Scientist: The binder covers a lysine-rich surface of helices and adjoining loops on an ArsC family reductase from Betaproteobacteria.

The target sequence is: MPSVTLYSIPNCDTMKKARAWLAEHPLDVVFHDYKKQGVSPELIQGWLALGATLDTLLNRKGTTWRKLDDASRAQAEQPDGAVALMVAQPSLIKRPVLVCDGQVLVGFSDASYQAFFAGRL

The starting antibody Fv is: VH: EVQLVQSGAEVKKPGASVKVSCKASGYIDTDAITHWVRQAPGQGLEWIGGILPAIDSRFYRRKFQGRVTMTADTSTSTVYMELSSLRSEDTAVYYCARKEDDFSLWFLYWGQGTLVTVSS VL: DVQVTQSPSSLSASVGDRVTITCRSSQSLLDSGGDNALSWYLHKPGKAPQLLIYEASNRASGVPDRFSGSGSGTDFTLTISSLQPEDFATYYCQQDLEEPYTFGQGTKVEIK

Computed backbone of the complex, before any changes:
């Protein structure tokens, strides 16, 4: 049974969509709760090494982004700056982040999960 | 802008069931979760649960498990909440609600409410 | 379950008065991103609840600037700086950090 790690906070609607999809499939799901277990630069760098991009990870549409000052938003244009921002404010990370078999998927849609898990089940 | 329109008021006897509808219109995320909240007379607001039609997923507050069923008709953008084994305590205004977006934790869009009266 | 408790349960005020309503949570609502998972709603009989404040201090679109929210962690405040006739209503705080989402018991603001 493939093992999946899902990174998020547990109470957002996107996380609930992702968990519901995964529960309908033969998958061993482990949750990493940002609130309990934290977010480190090493965790984010790990996702980047698996193929995520800063563009896909950074949530520029939420209220946390809109509350940043201009200097902080400019900081996010550099890789180290974007990582530092997401560590300091994990609400800037798109939710959920899924890791399975050394590959990463950011966010949830039925189409993206179907495509990601094609041939893995 | 999302608009949520609910079905009309219902009068039921104890032990019966009620099914309330909530139709979405305007700009909508068809994968959005619809939540249900009720208010009994003289009481505060109480979250009941929600439904995600895109993957046929449901989640209910523990006290309602076994009595509530939520369903959807995605062709009409309508969700339904059915509450069975009604008691007088279930007399309330029932609201459907949606969050602003998938990353928001607050309820921005609300239906107009449906009064359900349970009386013998 | 996370519980939120409002104070006062009701109050009487005149148009132009400053009104303050408090909300206390049984546990911290501050998430790891530094956002407080607390919202304020206005509710009038026969109408749907209306979002006023999200994340403790942000006004929802279209909400007049006489409404403000403050606080962090477990203690939160809604302030109406100059009460208007349309503001006589019941106000609810709501935590949205974790299920079940819970509301305060409400604060009814009545005309004196």
């Amino acid at each position: 049974m493939p093992s999946v790690t899902l990174y998020s906070i547990p109470n957002c609607d996107t996380m609930k969509k992702a968990r519901a999809w995964l529960a309908e499939h033969p998958l061993d799901v482990v949750f990493h709760d940002y609130k309990k277990q934290g977010v480190s630069p090493e965790l984010i760098q790990g996702w980047l090494a698996l193929g995520a991009t800063l563009d896909t990870l950074l949530n520029r549409k939420g209220t946390t982004w809109r509350k940043l000052d201009d200097a902080s938003r400019a900081q996010a244009e550099q890789p180290d700056g974007a990582v530092a921002l997401m560590v300091a404010q994990p609400s800037l990370i798109k939710r959920p982040v899924l890791v399975c078999d050394g590959q990463v998927l950011v966010g949830f849609s039925d189409a993206s999960y179907q495509a990601f898990f094609a041939g893995r089940l | 802008e999302v608009q949520l329109v609910q079905s009309g008021a219902e009068v039921k006897k104890p032990g019966a069931s009620v099914k309330v509808s909530c139709k979405a219109s305007g700009y909508i995320d068809t994968d959005a979760i619809t939540h249900w909240v009720r208010q009994a007379p003289g009481q505060g607001l109480e979250w009941i649960g929600g439904i995600l039609p895109a993957i046929d997923s449901r989640f209910y507050r523990r006290k309602f498990q076994g009595r509530v069923t939520m369903t959807a008709d995605t062709s009409t953008s309508t969700v339904y909440m059915e509450l069975s084994s009604l008691r007088s305590e279930d007399t309330a205004v029932y609201y459907c609600a949606r969050k602003e977006d998938d990353f928001s934790l607050w309820f921005l869009y609300w239906g107009q409410g449906t009064l359900v009266t349970v009386s013998s | 379950d996370v519980q939120v408790t409002q104070s006062p349960s009701s109050l009487s005020a005149s148009v132009g008065d400053r009104v303050t309503i408090t909300c206390r949570s049984s546990q911290s609502l501050l998430d790891s991103g530094g956002d407080n998972a607390l919202s304020w709603y206005l509710h009038k009989p026969g109408k749907a609840p209306q979002l006023l404040i999200y994340e403790a201090s942000n006004r929802a679109s279209g909400v007049p600037d006489r409404f403000s929210g403050s606080g962090s962690g477990t203690d939160f405040t809604l302030t109406i700086s100059s009460l208007q006739p349309e503001d006589f209503a019941t106000y609810y705080c709501q935590q949205d950090l974790e299920e079940p989402y819970t509301f305060g018991q409400g604060t009814k603001v009545e005309i004196k």

Colleague: Numbering runs sequentially along each chain. All structures, and all verdicts on whether a swap helps, hurts or leaves binding alone, are computed rather than measured. Each variant is compared with the baseline, the best design so far.

Scientist: What does heavy-chain Asp102→Ile do in CDR-H3?

Colleague: It is predicted to bind worse. Aspartate makes a salt bridge with target Lys17 and a backbone hydrogen bond to target Thr14. Isoleucine cannot pair with the lysine, a plausible cost, though the variant cannot be placed reliably.

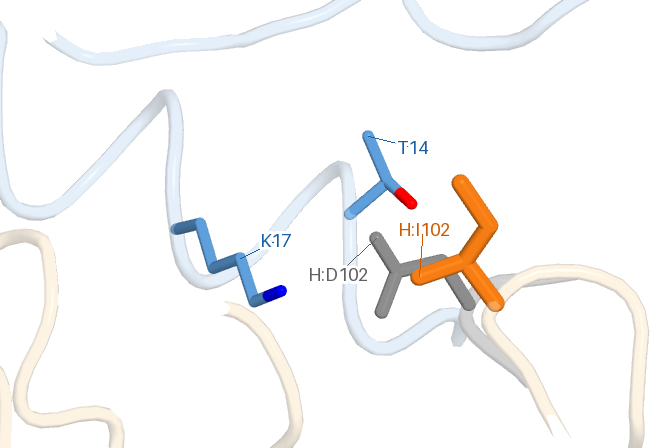
Heavy-chain Asp102→Ile is overlaid on the earlier pose, with the old side chain gray, the new one orange, and target Thr14 and Lys17 blue. In every panel, a dashed line is a polar contact in that particular model; only those that persist from model to model count as bonds in the text.

Scientist: And light-chain Glu99→Asp, in CDR-L3?

Colleague: This variant is predicted to bind better and becomes the baseline. Both acids pair with target Lys16, though the shorter one no longer packs against it. Heavy-chain Asp102 gains backbone-to-backbone hydrogen bonds with target Asp13 and Thr14, so the shortening may let neighboring loops settle better.

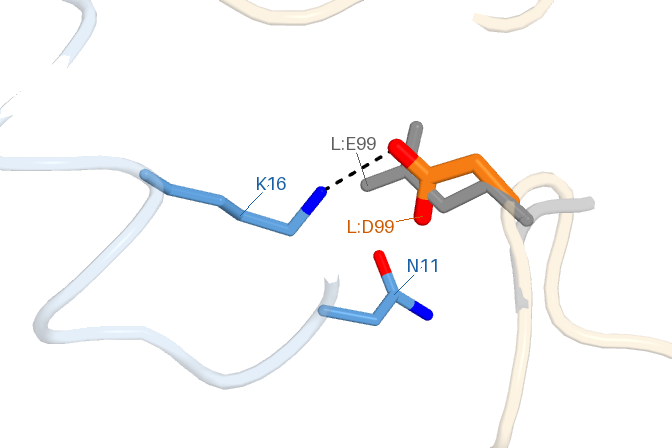
Light-chain Glu99→Asp is shown with target Asn11 and Lys16.

Scientist: What about heavy-chain Asp102→Trp?

Colleague: Predicted binding is far worse. Aspartate fits against target Thr14 and Lys17 while pairing with the lysine's charge. A bulky, neutral ring probably suits neither role, but its modelled position is uncertain.

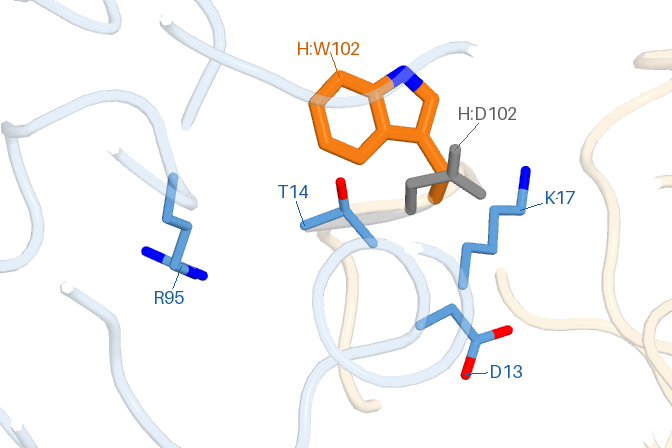
Heavy-chain Asp102→Trp is laid onto the earlier pose beside target Asp13, Thr14, Lys17 and Arg95.

Scientist: How does light-chain Leu30→Gln fare in CDR-L1?

Colleague: It is predicted to bind about the same, so leucine stays. Leucine only grazes target Lys35 and glutamine finds no lasting partner, suggesting a peripheral position.

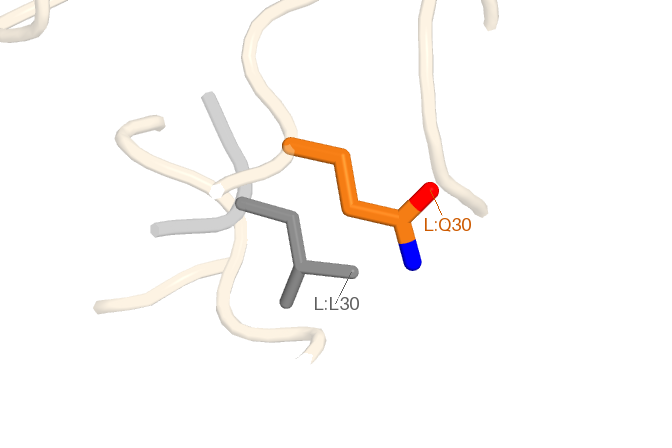
Light-chain Leu30→Gln appears with no target residue near enough to draw.

Scientist: And heavy-chain Asp31→Met, in CDR-H1?

Colleague: That one is predicted to bind worse. The backbone hydrogen bond to target Lys17 survives, and methionine adds packing against target Phe108 and Asp110. These contacts do not explain the decline; losing negative charge near a basic surface might.

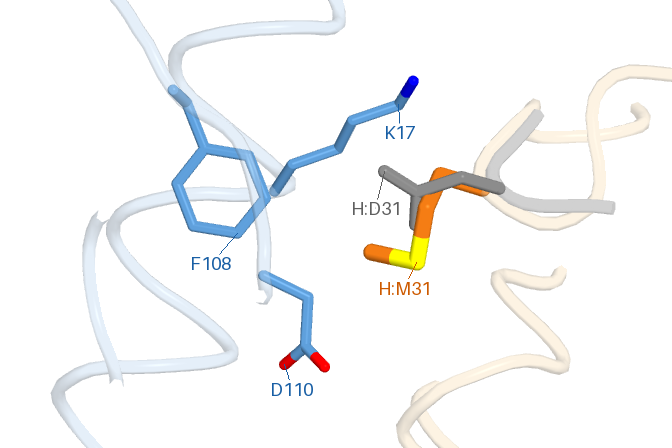
Heavy-chain Asp31→Met is shown with target Lys17, Phe108 and Asp110.

Scientist: Suppose light-chain Ser28→Gln in CDR-L1 accompanies light-chain Glu55→Thr in CDR-L2.

Colleague: Predicted binding is essentially unchanged, and neither is kept. Either residue at position 28 just brushes target Lys35. Threonine gives up glutamate's salt bridge to target Lys67, which suggests that bridge is dispensable.

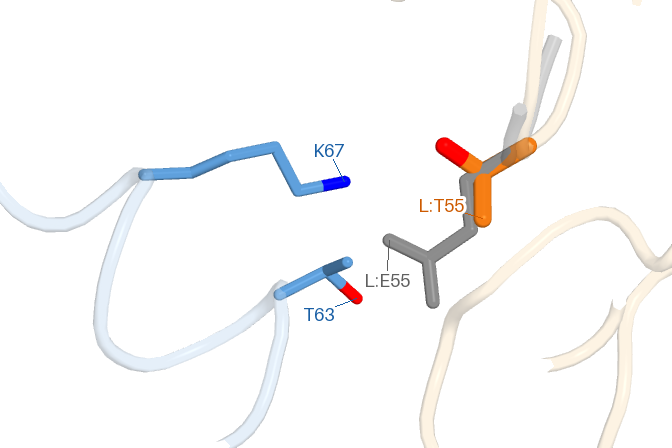
Light-chain Glu55→Thr appears beside target Thr63 and Lys67.

Scientist: What about light-chain Glu55→Trp with light-chain Glu98→Asn in CDR-L3?

Colleague: The pair is predicted to bind worse. Tryptophan trades the salt bridge for packing against target Thr64 and Ser91, while position 98 stays at the fringe. The binder shifts, perhaps to accommodate the ring, but neither swap can be blamed alone.

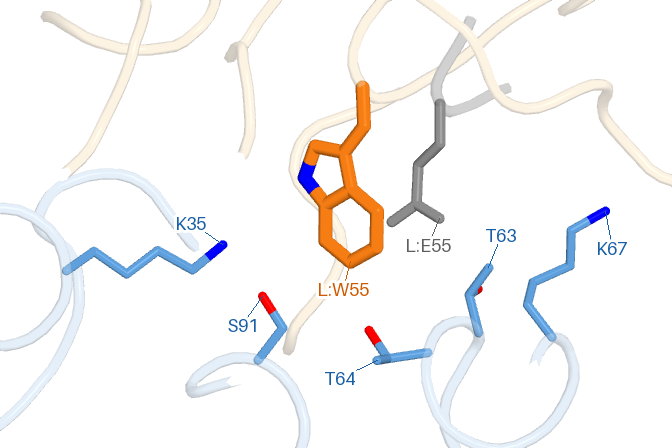
Light-chain Glu55→Trp is shown with target Thr63, Thr64, Lys67 and Ser91.

Scientist: And heavy-chain Asp102→Tyr with the light-chain framework swap Tyr54→Arg?

Colleague: Together they are predicted to bind far worse, with no dependable pose. They remove the acid that pairs with target Lys17 and the ring that rests on target Thr63. The earlier swaps at heavy-chain 102 make it a suspect, though arginine may also be unwelcome near this basic surface.

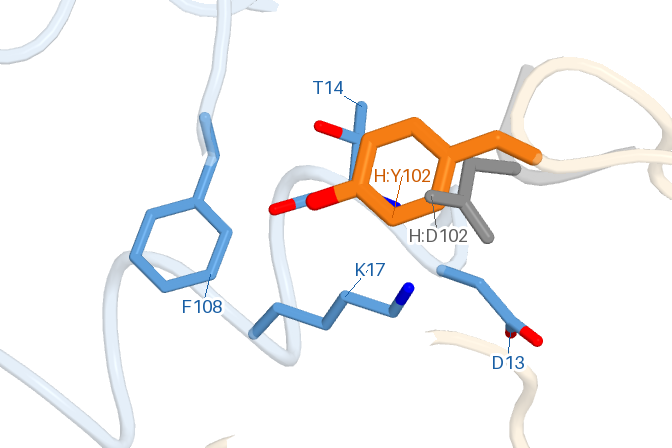
Heavy-chain Asp102→Tyr is overlaid on the earlier pose with target Asp13, Thr14, Lys17 and Phe108.

Scientist: What happens with heavy-chain Phe103→Tyr and Ser104→Glu, both in CDR-H3?

Colleague: The variant is predicted to bind better, and both swaps enter the baseline. Tyrosine preserves phenylalanine's packing against target Thr14, Lys94 and Arg95, and its backbone hydrogen bond to that arginine. Where serine has no stable contact, glutamate forms a salt bridge with target Arg66. That may help, but the two contributions are not separated here.

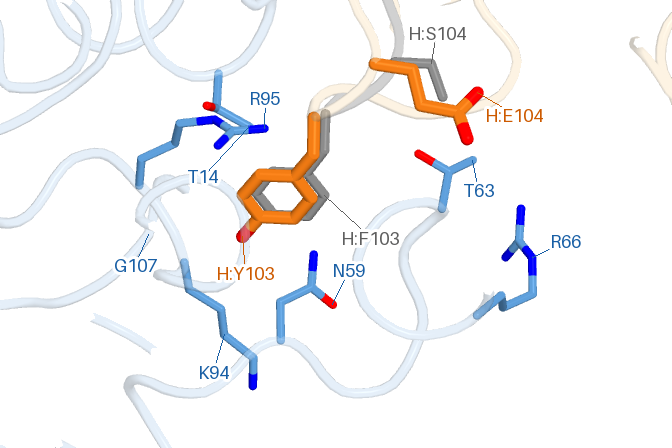
Heavy-chain Phe103→Tyr and Ser104→Glu appear with target Thr14, Arg66, Lys94 and Arg95.

Scientist: How about heavy-chain His35→Phe in CDR-H1 with light-chain Asp31→Tyr in CDR-L1?

Colleague: Binding is predicted to be much the same, so the baseline stands. Phenylalanine replaces a hydrogen bond to target Asp13 with packing, and light-chain 31 switches its packing from target Lys35 to Ile9. Gains and losses may cancel.

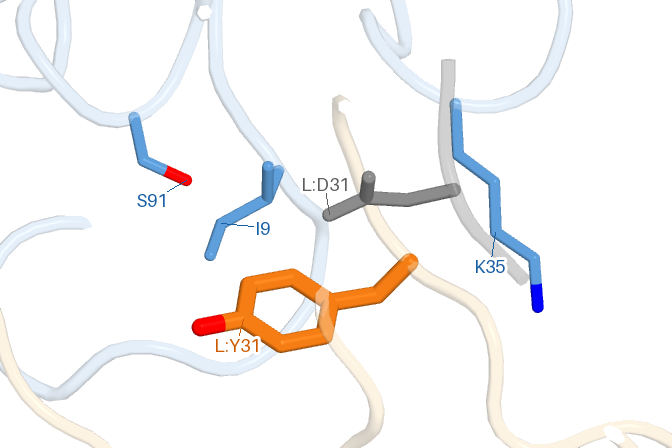
Light-chain Asp31→Tyr is shown with target Ile9, Lys35 and Ser91.

Scientist: And light-chain Leu97→Tyr, in CDR-L3?

Colleague: It is predicted to bind better and is carried forward. Leucine only skims the surface, whereas tyrosine packs against target Lys35 and Lys36 and makes a backbone hydrogen bond to the former. Aromatic rings sit well along lysine side chains, which may explain the gain even though heavy-chain Glu104 loses its bridge to target Arg66.

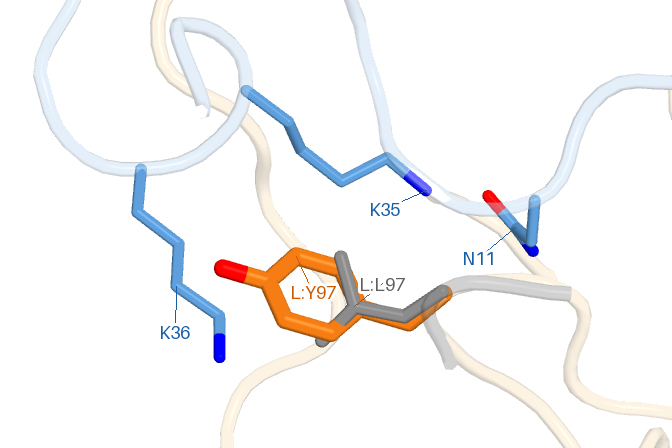
Light-chain Leu97→Tyr appears beside target Asn11, Lys35 and Lys36.

Scientist: Next door, what does light-chain Asp96→Tyr do?

Colleague: Predicted binding holds level, and aspartate stays. The backbone hydrogen bond to target Asn11 persists, while the one to target Lys35 goes. Light-chain Tyr97 gains a backbone bond to target Asn11, possibly compensating.

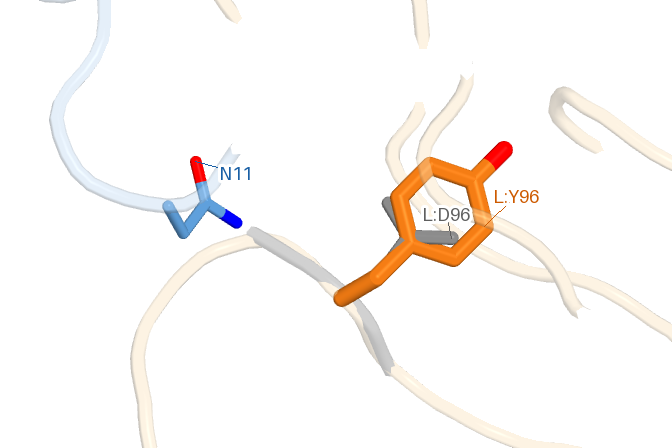
Light-chain Asp96→Tyr is shown with target Asn11.

Scientist: What about heavy-chain Glu104→Asn?

Colleague: It is predicted to bind about equally and is not adopted. In this baseline, glutamate merely brushes target Thr63 and Arg66, and asparagine brushes only the threonine. The charge seems unnecessary here.

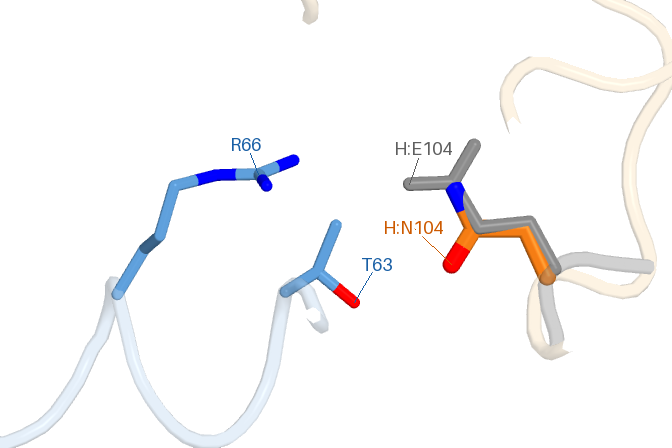
Heavy-chain Glu104→Asn appears with target Thr63 and Arg66.

Scientist: And light-chain Glu55→Asp?

Colleague: No real change in binding is predicted, so glutamate remains. Both acids reach target Lys67, and side-chain length appears to matter little between them.

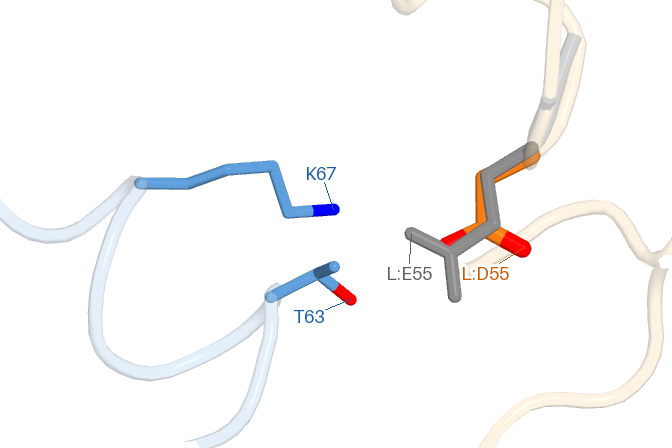
Light-chain Glu55→Asp is shown beside target Thr63 and Lys67.

Scientist: Suppose heavy-chain Glu104→Ser and light-chain Asp99→Glu restore the starting residues.

Colleague: That variant is predicted to bind worse. Heavy-chain 104 stays marginal, and light-chain 99 keeps its salt bridge to target Lys16, although light-chain Tyr101 loses its hydrogen bond to that lysine. The earlier single swaps point toward the longer acid at 99 as the likelier cause, without clearing serine.

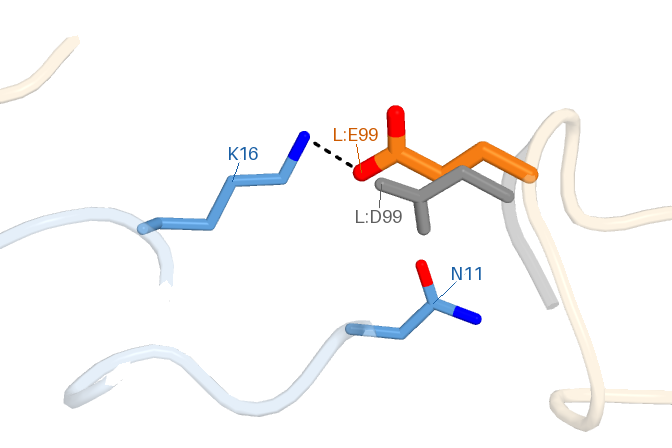
Light-chain Asp99→Glu appears with target Asn11 and Lys16.

Scientist: How do light-chain Glu55→Leu and Glu98→Arg fare?

Colleague: They are predicted to bind far worse. Leucine loses the bridge to target Lys67, while arginine replaces a loosely contacting acid with positive charge near target Lys36. Light-chain Tyr97 also loses its backbone bond to target Lys35. Since the threonine variant tolerates losing the same bridge, repulsion is a reasonable inference, though leucine may contribute.

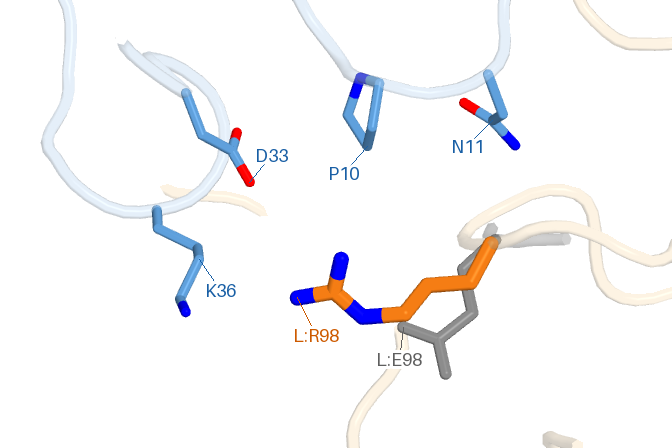
Light-chain Glu98→Arg is shown with target Pro10, Asn11, Asp33 and Lys36.

Scientist: Which design ranks highest overall?

Colleague: The one carrying heavy-chain Phe103→Tyr and Ser104→Glu with light-chain Leu97→Tyr and Glu99→Asp. It is predicted to bind far better than the start, with moderate confidence in the modelled interface.

Its sequence is: VH: EVQLVQSGAEVKKPGASVKVSCKASGYIDTDAITHWVRQAPGQGLEWIGGILPAIDSRFYRRKFQGRVTMTADTSTSTVYMELSSLRSEDTAVYYCARKEDDYELWFLYWGQGTLVTVSS VL: DVQVTQSPSSLSASVGDRVTITCRSSQSLLDSGGDNALSWYLHKPGKAPQLLIYEASNRASGVPDRFSGSGSGTDFTLTISSLQPEDFATYYCQQDYEDPYTFGQGTKVEIK

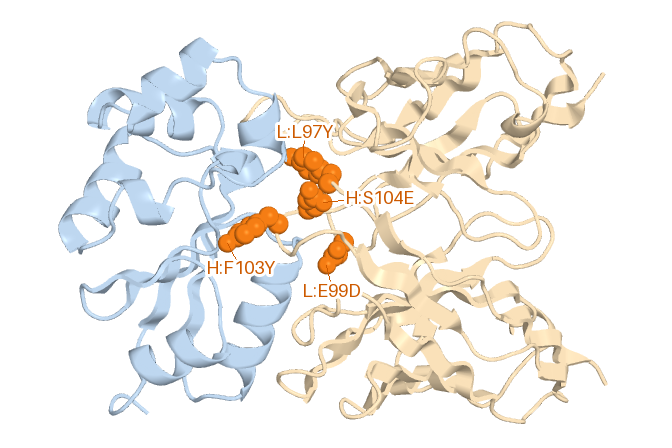
The whole final complex shows the target in pale blue, the binder in pale orange, and side chains that differ from the start as orange spheres.

Scientist: So what does this target want from a binder?

Colleague: The predictions favor short acids facing its helical lysines: heavy-chain Asp102 at target Lys17 and light-chain Asp99 at target Lys16. They also favor aromatic packing, with light-chain Tyr97 against target Lys35 and Lys36, and heavy-chain Tyr103 against target Thr14, Lys94 and Arg95, though that swap's own benefit is unresolved. Heavy-chain Ile33, Leu52, Ile55, Phe59 and Leu105 supply hydrophobic packing that no variant tests. Heavy-chain 104 and light-chain 55 tolerate some polar alternatives.

The predictions argue against hydrophobic or aromatic residues at heavy-chain 102 and methionine at heavy-chain 31. Less certainly, because the swaps come paired, they discourage large hydrophobic residues at light-chain 55 and replacing light-chain Glu98, especially with a positive charge beside target Lys36.